# Workshop: fitting an antibody to a phloem protein

The target is 16 kDa phloem protein 1 from Rhodamnia argentea, possibly one domain of it. The structures and binding effects here are all computed, not measured.

Target sequence: MPILMTEGILEVLLVNAEGIQHPHLIWKPTYYLIAECGAHVHRTKISSGKDDKAWWNEKFAFELQPSDFRNSTHLKIRIKKSGFFSQGTFAGETIIYLGGIFSEGLDRGSLEVEPAPYNVVLEDNTYRGQITLGLKFIANVCTNLK

The binder is an antibody Fv, a heavy and a light variable domain. H: marks heavy-chain residues, L: marks light-chain residues, and target residues are called "target". Numbering runs sequentially along each chain.

Starting design: VH: QVQLQESGPGLVAPSQSLSITCTVSGFPLAISYINWVRQPPGKGLEWLGMIDYSGDTDYNSALKSRLSISKDNSKSQVFLKMNSLHTDDTARYYCARDIFGSLAYWGQGTTLTVSS VL: DIVLTQSPASLSASVGETVTITCRASGNVDIFLAWYQQKQGKSPQLLVYYASKLADGVPSRFSGSGSGTQYSLKINSLQPDDFGSYYCQHDDKNSVTFGGGTKLEIK

Structure prediction before any mutation:
Amino acid sequence: MPILMTEGILEVLLVNAEGIQHPHLIWKPTYYLIAECGAHVHRTKISSGKDDKAWWNEKFAFELQPSDFRNSTHLKIRIKKSGFFSQGTFAGETIIYLGGIFSEGLDRGSLEVEPAPYNVVLEDNTYRGQITLGLKFIANVCTNLK
Amino acid sequence: QVQLQESGPGLVAPSQSLSITCTVSGFPLAISYINWVRQPPGKGLEWLGMIDYSGDTDYNSALKSRLSISKDNSKSQVFLKMNSLHTDDTARYYCARDIFGSLAYWGQGTTLTVSS
Amino acid sequence: DIVLTQSPASLSASVGETVTITCRASGNVDIFLAWYQQKQGKSPQLLVYYASKLADGVPSRFSGSGSGTQYSLKINSLQPDDFGSYYCQHDDKNSVTFGGGTKLEIK
């Protein structure tokens, strides 16, 4: 399918997370995220702690195929601990549904959602943590037959 | 068909600079991640750095002060520059396209010899 | 800073044998581990990504496995074309590194 393939980019701006720390810890833990979109997986840098939040200020992107746009795709984010004995253990999870962003972005050529908080299910099954991230979808990045 | 091809000077004197061009085809450079890797004769692979879709770069920390990676999307080219060359920089230099966090497509590489 | 330790560094085997090469990471790499084959005088080629997924065109006699810090590449029924060097690699944008390589030689 050389010339009719529509490709796109989903760009993620990961800002910070809050409300994911245990209140009894003397030492503030650090975290990294595993972000999944379709067959694509991204592991983020390790966060830094400031103002009782975990900070990344990290931008990354997924290269998407047309099938990704048609199948009500979601962005699944798992938060993992980075530290003594807890390295790589689950700290929280969120799922962000992308169907509306893809459909509107395909119609307009792109769509940007400003950074906003998304609720996180924590390891104790409470729904009190938040991740702040922005999303930008850029459609019609034609591969061009060069 | 995805292709990457490196071209460079072949032979360079110590203390001078290296410039290598990676020309790509069969995929859109503008949304791609491109990495540079080198291999000294008879030795293993060493990652040098990468350039992401937006033009942001990251480098091997041991070499960062001497490396610069840039690209020109309109020419489908990625550039590697390395300053202050040493004989230890003698190697085959590769560019590679990163898909799924892995170097899925590699150029044939170009040999650099640093010698008087 | 992740360090990848491959073993063995060198391995002799006959056509038709099954071999296993291991890669140990100094920290959890969360399946972000790839395997490459490099034949003499050629560029590396991707065999396995995400620890266990075969790249397009790679024969099913190759398989990757592992999790956390311990990973393996298994080659069943060695063919003459399989001799060469094998590298593991970790790339997750926090750390990019290659293992030291395993040279697979004909016995």
């Amino acid at each position: 399918m050389p010339i009719l393939m529509t490709e796109g980019i989903l760009e993620v701006l990961l800002v910070n997370a809050e409300g994911i720390q245990h209140p009894h810890l003397i030492w503030k833990p650090t975290y990294y995220l595993i972000a999944e979109c379709g067959a694509h997986v991204h592991r983020t840098k390790i966060s830094s702690g400031k103002d009782d939040k975990a900070w990344w200020n990290e931008k990354f992107a997924f290269e998407l195929q047309p099938s990704d746009f048609r199948n009500s795709t979601h962005l699944k984010i798992r938060i993992k601990k980075s530290g003594f004995f807890s390295q790589g253990t689950f700290a929280g999870e969120t799922i962000i549904y992308l169907g509306g962003i893809f459909s509107e972005g395909l119609d307009r050529g792109s769509l940007e959602v400003e950074p906003a908080p998304y609720n996180v299910v924590l390891e104790d099954n409470t729904y009190r943590g938040q991740i702040t991230l922005g999303l930008k979808f850029i459609a019609n990045v034609c591969t061009n037959l060069k | 068909q995805v292709q990457l091809q490196e071209s460079g000077p072949g032979l360079v004197a110590p203390s001078q600079s290296l410039s290598i061009t990676c020309t790509v085809s069969g995929f859109p450079l503008a949304i791609s991640y491109i990495n540079w890797v080198r291999q000294p004769p008879g030795k293993g692979l060493e990652w040098l750095g990468m350039i992401d879709y937006s033009g942001d770069t990251d480098y091997n920390s041991a070499l960062k002060s001497r490396l610069s990676i840039s690209k020109d999307n309109s020419k489908s080219q990625v550039f590697l520059k390395m300053n202050s060359l040493h004989t230890d920089d003698t190697a085959r230099y590769y560019c590679a396209r990163d898909i799924f966090g892995s170097l899925a497509y590699w150029g044939q590489g170009t040999t650099l010899t640093v010698s008087s | 800073d992740i360090v990848l330790t491959q073993s063995p560094a060198s391995l002799s085997a006959s056509v038709g044998e099954t071999v296993t090469i291991t890669c140990r990471a100094s920290g959890n790499v969360d399946i972000f581990l790839a395997w490459y084959q490099q034949k003499q005088g050629k560029s590396p080629q991707l065999l396995v990504y995400y620890a266990s997924k075969l790249a397009d065109g790679v024969p099913s006699r190759f398989s990757g496995s592992g999790s956390g810090t311990q990973y393996s590449l298994k080659i069943n029924s060695l063919q003459p074309d399989d001799f060469g060097s094998y590298y593991c690699q970790h790339d997750d944008k926090n750390s990019v590194t290659f293992g030291g390589g395993t040279k697979l030689e004909i016995k």

In the starting model, the antibody sits across strands and loops of the target. H:Ile31 packs on target Ile9, Glu63 and Val141, while H:Tyr53 packs on Phe60 and hydrogen-bonds to Glu11. H:Arg97 forms a salt bridge with Glu63. On the light side, L:Phe32 and L:Tyr50 cover Val41, L:Asp30 and L:Asp92 pair with Arg43, and L:Asn94 reaches Lys45. Each mutant below is compared with the running best, which at first is this design.

## L:asparagine 28 to threonine with L:phenylalanine 32 to tryptophan

Problem: Could L:asparagine 28 to threonine plus L:phenylalanine 32 to tryptophan give the binder a tighter hold on the target?

Solution: No, a much looser hold is predicted, and the running best is kept. Both residues are in CDR-L1. L:Asn28 used its own backbone to hydrogen-bond to target Arg43, and L:Phe32 packed on Ile34, Val41 and Arg43. The mutant has no reliable modelled placement. Tryptophan's extra bulk may fit poorly, but the two changes cannot be separated.

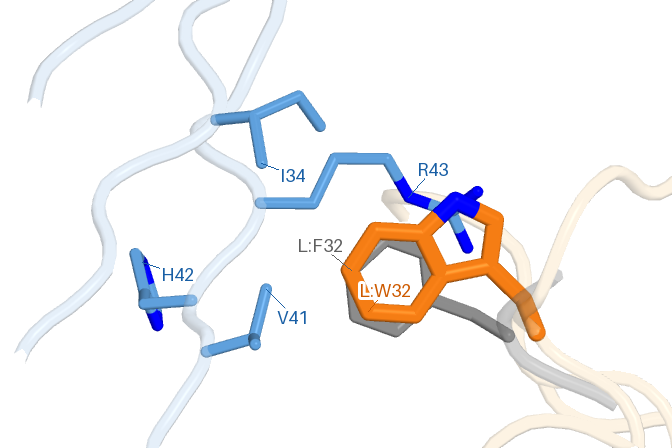
L:phenylalanine 32 to tryptophan, old side chain gray and new one orange, with target Ile34, Val41, His42 and Arg43 in blue. These views use one predicted model apiece and draw its polar contacts as dashes; the text goes by what most predictions agree on, which may be fewer bonds.

## L:tyrosine 50 to serine

Problem: Say we engineer L:tyrosine 50 to serine into the binder. Gain, loss, or no real change in binding?

Solution: Loss, and a large one by prediction; the change is dropped. In CDR-L2, the tyrosine side chain hydrogen-bonds to the backbone of target Val41 and packs on that residue. With serine, the model finds no dependable pose. Serine keeps a hydroxyl but has no ring, so it probably cannot cover Val41 as well.

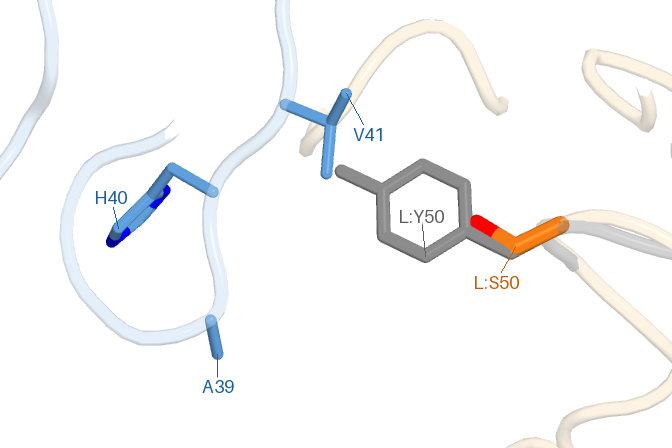
L:tyrosine 50 to serine, the mutant laid onto the earlier design's pose, with target Ala39, His40 and Val41.

## H:arginine 97 to glutamate

Problem: When comparing with the running best, could you kindly tell me if the H:arginine 97 to glutamate version has improved binding to the target?

Solution: No, predicted binding has declined sharply, so the arginine stays. This CDR-H3 residue forms a salt bridge with target Glu63. Glutamate reverses the charge, and the modelled interface becomes uncertain. The likely reason is that two negative side chains now repel where opposites had attracted.

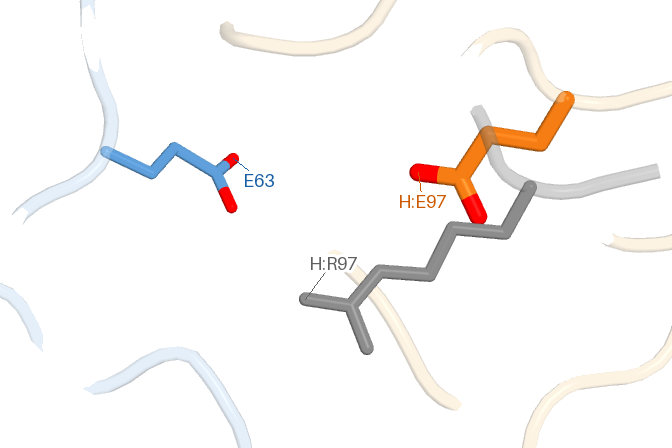
H:arginine 97 to glutamate, with target Glu63.

## L:tyrosine 50 to tryptophan

Problem: Evaluate L:tyrosine 50 to tryptophan: better binder, worse binder, or equivalent?

Solution: Worse binder, by a wide predicted margin, and the running best is unchanged. Tyrosine offers both a ring against target Val41 and a hydrogen bond to its backbone. Tryptophan keeps an aromatic surface but is larger and lacks the hydroxyl. Either difference could explain why the model no longer settles on a pose.

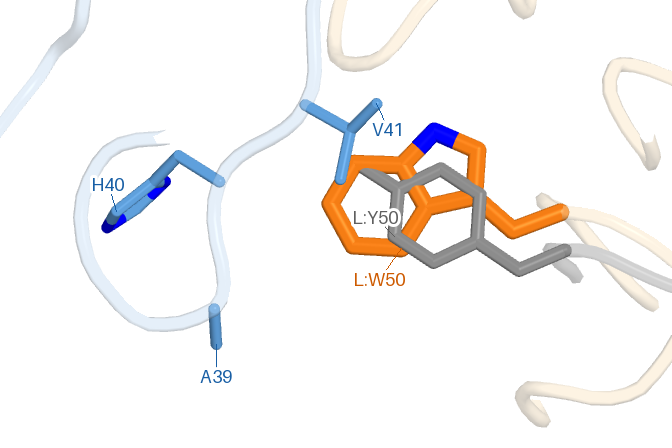
L:tyrosine 50 to tryptophan, with target Ala39, His40 and Val41.

## H:aspartate 56 to glycine

Problem: Is H:aspartate 56 to glycine tolerated without loss of affinity?

Solution: No, much of the affinity is predicted to be lost, and the aspartate is retained. It lies in CDR-H2 and makes no steady contact with the target. Even so, the glycine mutant has no trustworthy pose. The contacts don't explain this; a residue can matter without touching the target.

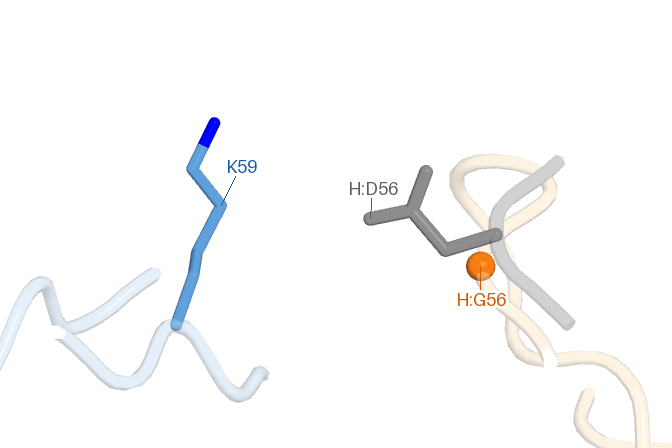
H:aspartate 56 to glycine, with target Lys59.

## L:lysine 93 to isoleucine

Problem: In what direction, if any, would L:lysine 93 to isoleucine move binding to the target?

Solution: Downward, according to the prediction, so this change is not carried forward. L:Lys93, in CDR-L3, packs on target His42. Isoleucine leaves the placement unclear. Its water-avoiding side chain may suit these largely polar surroundings poorly.

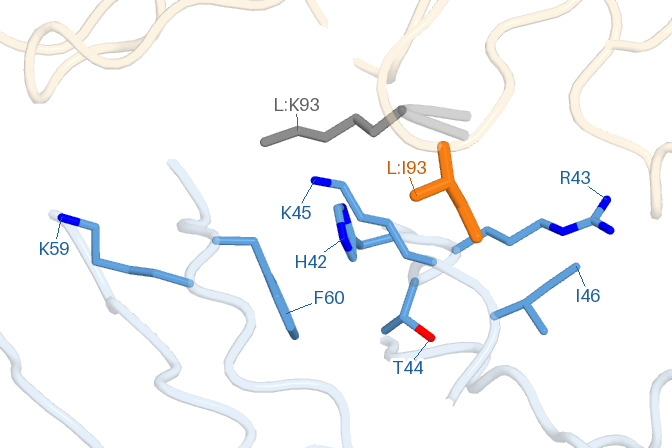
L:lysine 93 to isoleucine, the mutant laid onto the earlier design's pose, with target His42, Arg43, Thr44, Lys45, Ile46, Lys59 and Phe60.

## L:tyrosine 50 to alanine

Problem: Could L:tyrosine 50 to alanine give the binder a tighter hold on the target?

Solution: No, the predicted hold is far looser, and tyrosine remains. Alanine removes both the ring that packs on target Val41 and the hydroxyl that lets the side chain bond to its backbone. Losing both probably explains the failure to find a convincing pose.

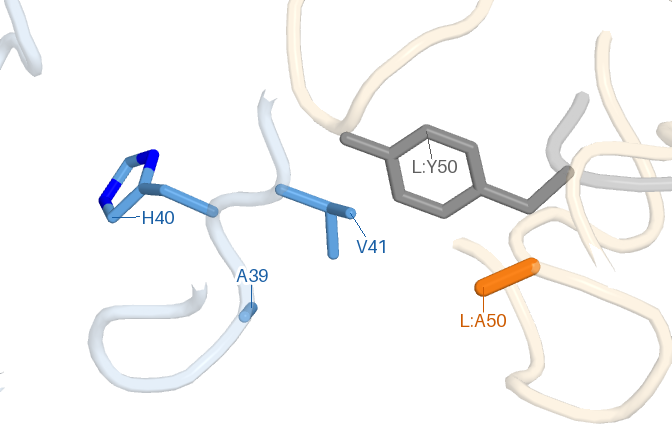
L:tyrosine 50 to alanine, with target Ala39, His40 and Val41.

## L:asparagine 28 to glutamine with L:aspartate 92 to glutamine

Problem: Say we engineer L:asparagine 28 to glutamine and L:aspartate 92 to glutamine into the binder. Gain, loss, or no real change in binding?

Solution: Loss, again predicted to be large; neither change is kept. L:Asn28 gave target Arg43 a backbone hydrogen bond, while L:Asp92 in CDR-L3 packed on the same arginine and formed a salt bridge with it. Neutral glutamine cannot replace that charge pairing, a plausible cause of the vanished pose. The pair still leaves each change's share unknown.

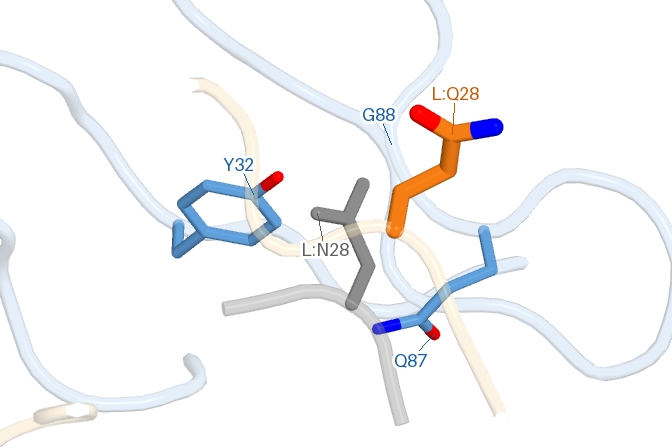
L:asparagine 28 to glutamine, with target Tyr32, Gln87 and Gly88.

## H:tyrosine 33 to threonine with L:phenylalanine 32 to methionine

Problem: When comparing with the running best, could you kindly tell me if the version with H:tyrosine 33 to threonine and L:phenylalanine 32 to methionine has improved binding to the target?

Solution: No, predicted binding has declined, and the running best stands. In CDR-H1, the H:Tyr33 side chain hydrogen-bonds to the backbone of target Ala61; L:Phe32 packs on Ile34, Val41 and Arg43. The mutant's pose is unsettled. Both changes remove an aromatic ring, which may weaken the fit, but neither can be blamed alone.

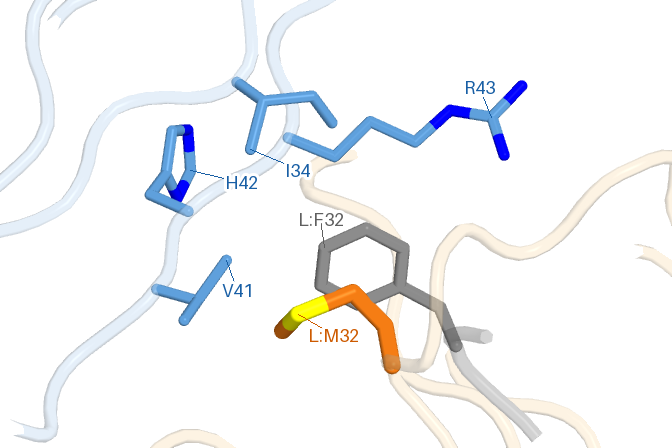
L:phenylalanine 32 to methionine, with target Ile34, Val41, His42 and Arg43.

## H:isoleucine 99 to lysine

Problem: Evaluate H:isoleucine 99 to lysine: better binder, worse binder, or equivalent?

Solution: Better binder, by prediction, and this mutant becomes the running best. Position 99 is in CDR-H3, where neither isoleucine nor lysine makes a steady contact with the target. The change swaps a water-avoiding side chain for a positive one, but the contacts give no reason for the gain.

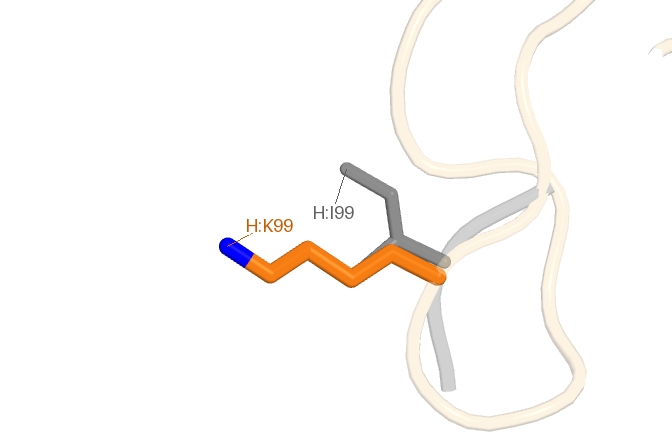
H:isoleucine 99 to lysine, with no target residue close enough to be drawn.

## H:tyrosine 53 to leucine with L:asparagine 94 to glutamate

Problem: Is H:tyrosine 53 to leucine, together with L:asparagine 94 to glutamate, tolerated without loss of affinity?

Solution: Yes, and predicted affinity even improves, so both changes are carried forward. In CDR-H2, tyrosine's hydrogen bond to target Glu11 disappears, and leucine packs on Lys59 and Phe60. In CDR-L3, asparagine had only grazed Lys45; glutamate packs on Lys45 and Ile46, and its side chain bonds to the backbone of Ile46. The binder also shifts: H:Asp52 and H:Asp58 gain salt bridges with Lys45, while H:Phe100 gives up its packing on Ala39 and His40. The new charge pairs may help, though credit cannot be divided between the changes.

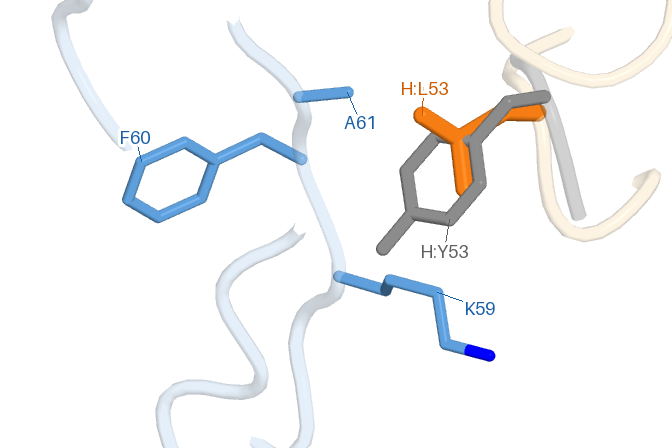
H:tyrosine 53 to leucine, the old binder laid onto the new pose, with target Lys59, Phe60 and Ala61.

## H:aspartate 52 to tyrosine

Problem: In what direction, if any, would H:aspartate 52 to tyrosine move binding to the target?

Solution: Downward, and steeply, in the prediction; the aspartate stays. This CDR-H2 residue had a salt bridge with target Lys45. Tyrosine still packs on that lysine but has no negative charge to offer, which probably costs binding. H:Lys99 gains a salt bridge with Glu63, yet L:Ile31 loses its packing on Val41 and L:Asp92 its packing on Arg43.

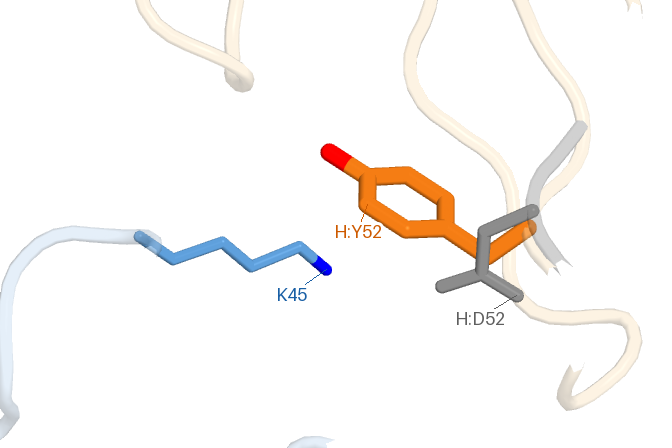
H:aspartate 52 to tyrosine, with target Lys45.

## L:glutamate 94 to asparagine

Problem: Could L:glutamate 94 to asparagine give the binder a tighter hold on the target?

Solution: No, the predicted hold stays similar, and glutamate is kept. Asparagine still packs on target Lys45 and bonds through its side chain to the backbone of Ile46, though it loses the packing on Ile46. L:Lys93 adds packing on Lys45. Both side chains are polar and keep the main contacts, which likely explains the near tie.

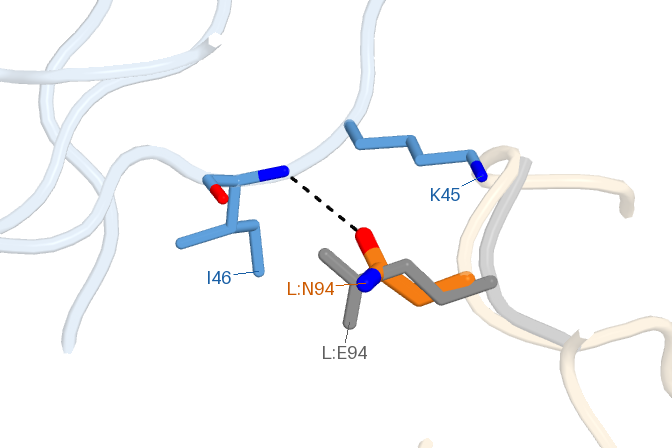
L:glutamate 94 to asparagine, with target Lys45 and Ile46.

## H:glycine 101 to methionine

Problem: Say we engineer H:glycine 101 to methionine into the binder. Gain, loss, or no real change in binding?

Solution: Gain, the model predicts, and the mutant becomes the running best. Glycine in CDR-H3 had no steady contact. Methionine packs on target His42 and Arg43, and H:Phe100 regains its packing on His40. The H:Asp52 salt bridge with Lys45 is lost, but the added side-chain surface probably outweighs it.

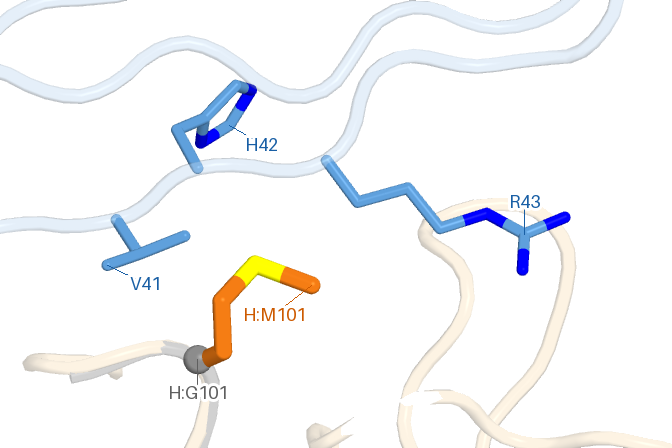
H:glycine 101 to methionine, with target Val41, His42 and Arg43.

## H:phenylalanine 100 to aspartate

Problem: When comparing with the running best, could you kindly tell me if the H:phenylalanine 100 to aspartate version has improved binding to the target?

Solution: No, predicted binding is on a par, so phenylalanine remains. This CDR-H3 side chain packs on target His40; aspartate hydrogen-bonds to the same histidine instead. One kind of contact seems to stand in for the other, even though H:Ile31 loses its packing on Ala61.

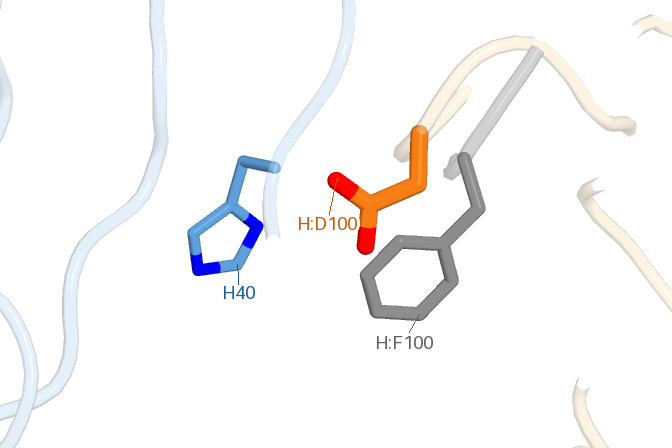
H:phenylalanine 100 to aspartate, with target His40.

## L:lysine 93 to glycine

Problem: Evaluate L:lysine 93 to glycine: better binder, worse binder, or equivalent?

Solution: Equivalent, by prediction, and the running best keeps its lysine. Glycine gives up the packing on target His42 and only brushes Arg43, Thr44 and Lys45. H:Ile31 loses Ala61 and L:Asp92 loses its packing on Arg43. In return, H:Asp52 regains its salt bridge with Lys45 and L:Glu94 packs on Ile46. These gains may offset the losses.

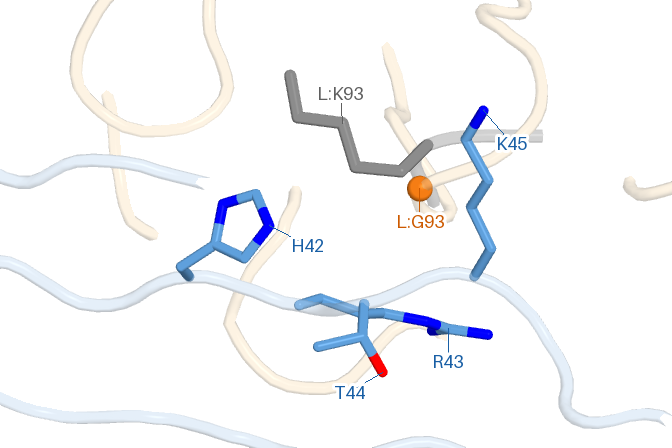
L:lysine 93 to glycine, with target His42, Arg43, Thr44 and Lys45.

## The overall best

The overall best is the H:glycine 101 to methionine mutant, which also carries H:isoleucine 99 to lysine, H:tyrosine 53 to leucine and L:asparagine 94 to glutamate. It is predicted to bind far better than the starting design, with a confidently modelled interface.

Final design: VH: QVQLQESGPGLVAPSQSLSITCTVSGFPLAISYINWVRQPPGKGLEWLGMIDLSGDTDYNSALKSRLSISKDNSKSQVFLKMNSLHTDDTARYYCARDKFMSLAYWGQGTTLTVSS VL: DIVLTQSPASLSASVGETVTITCRASGNVDIFLAWYQQKQGKSPQLLVYYASKLADGVPSRFSGSGSGTQYSLKINSLQPDDFGSYYCQHDDKESVTFGGGTKLEIK

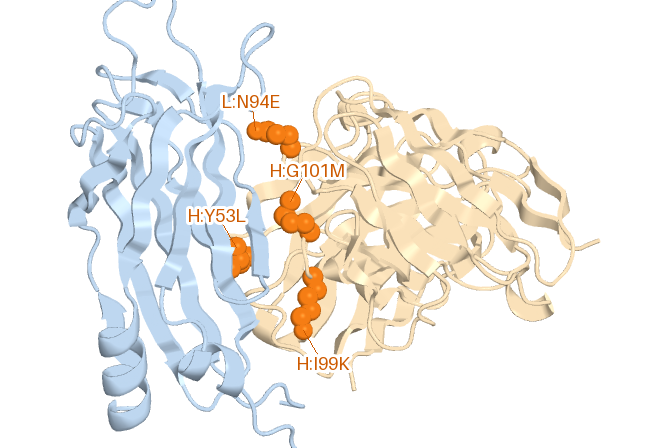
The whole final complex, target pale blue and binder pale orange, with the side chains that differ from the start as orange spheres.

## What this target wants from a binder

The predictions favor tyrosine at L:50, facing target Val41: serine, alanine and tryptophan all fall far behind, so a ring and a hydroxyl together seem to matter. They favor a positive side chain at H:97 opposite Glu63, and a negative one at H:52 near Lys45. H:Asp58 also pairs with Lys45 in the final model, but was never varied.

Methionine at H:101 is favored for covering His42 and Arg43. Lysine at H:99 is favored too, for reasons the contacts don't show. Leucine at H:53 helped only alongside a change at L:94, where glutamate and asparagine later proved nearly equal. H:100 accepts either phenylalanine or aspartate.

Be cautious with L:Phe32, L:Asn28, L:Asp92 and H:Tyr33: changes there did poorly, but always in pairs. At L:93, avoid isoleucine; glycine matched lysine, though in a later design. Leave H:Asp56 in place despite its lack of contact. Above all, avoid reversing a charge that already has a partner.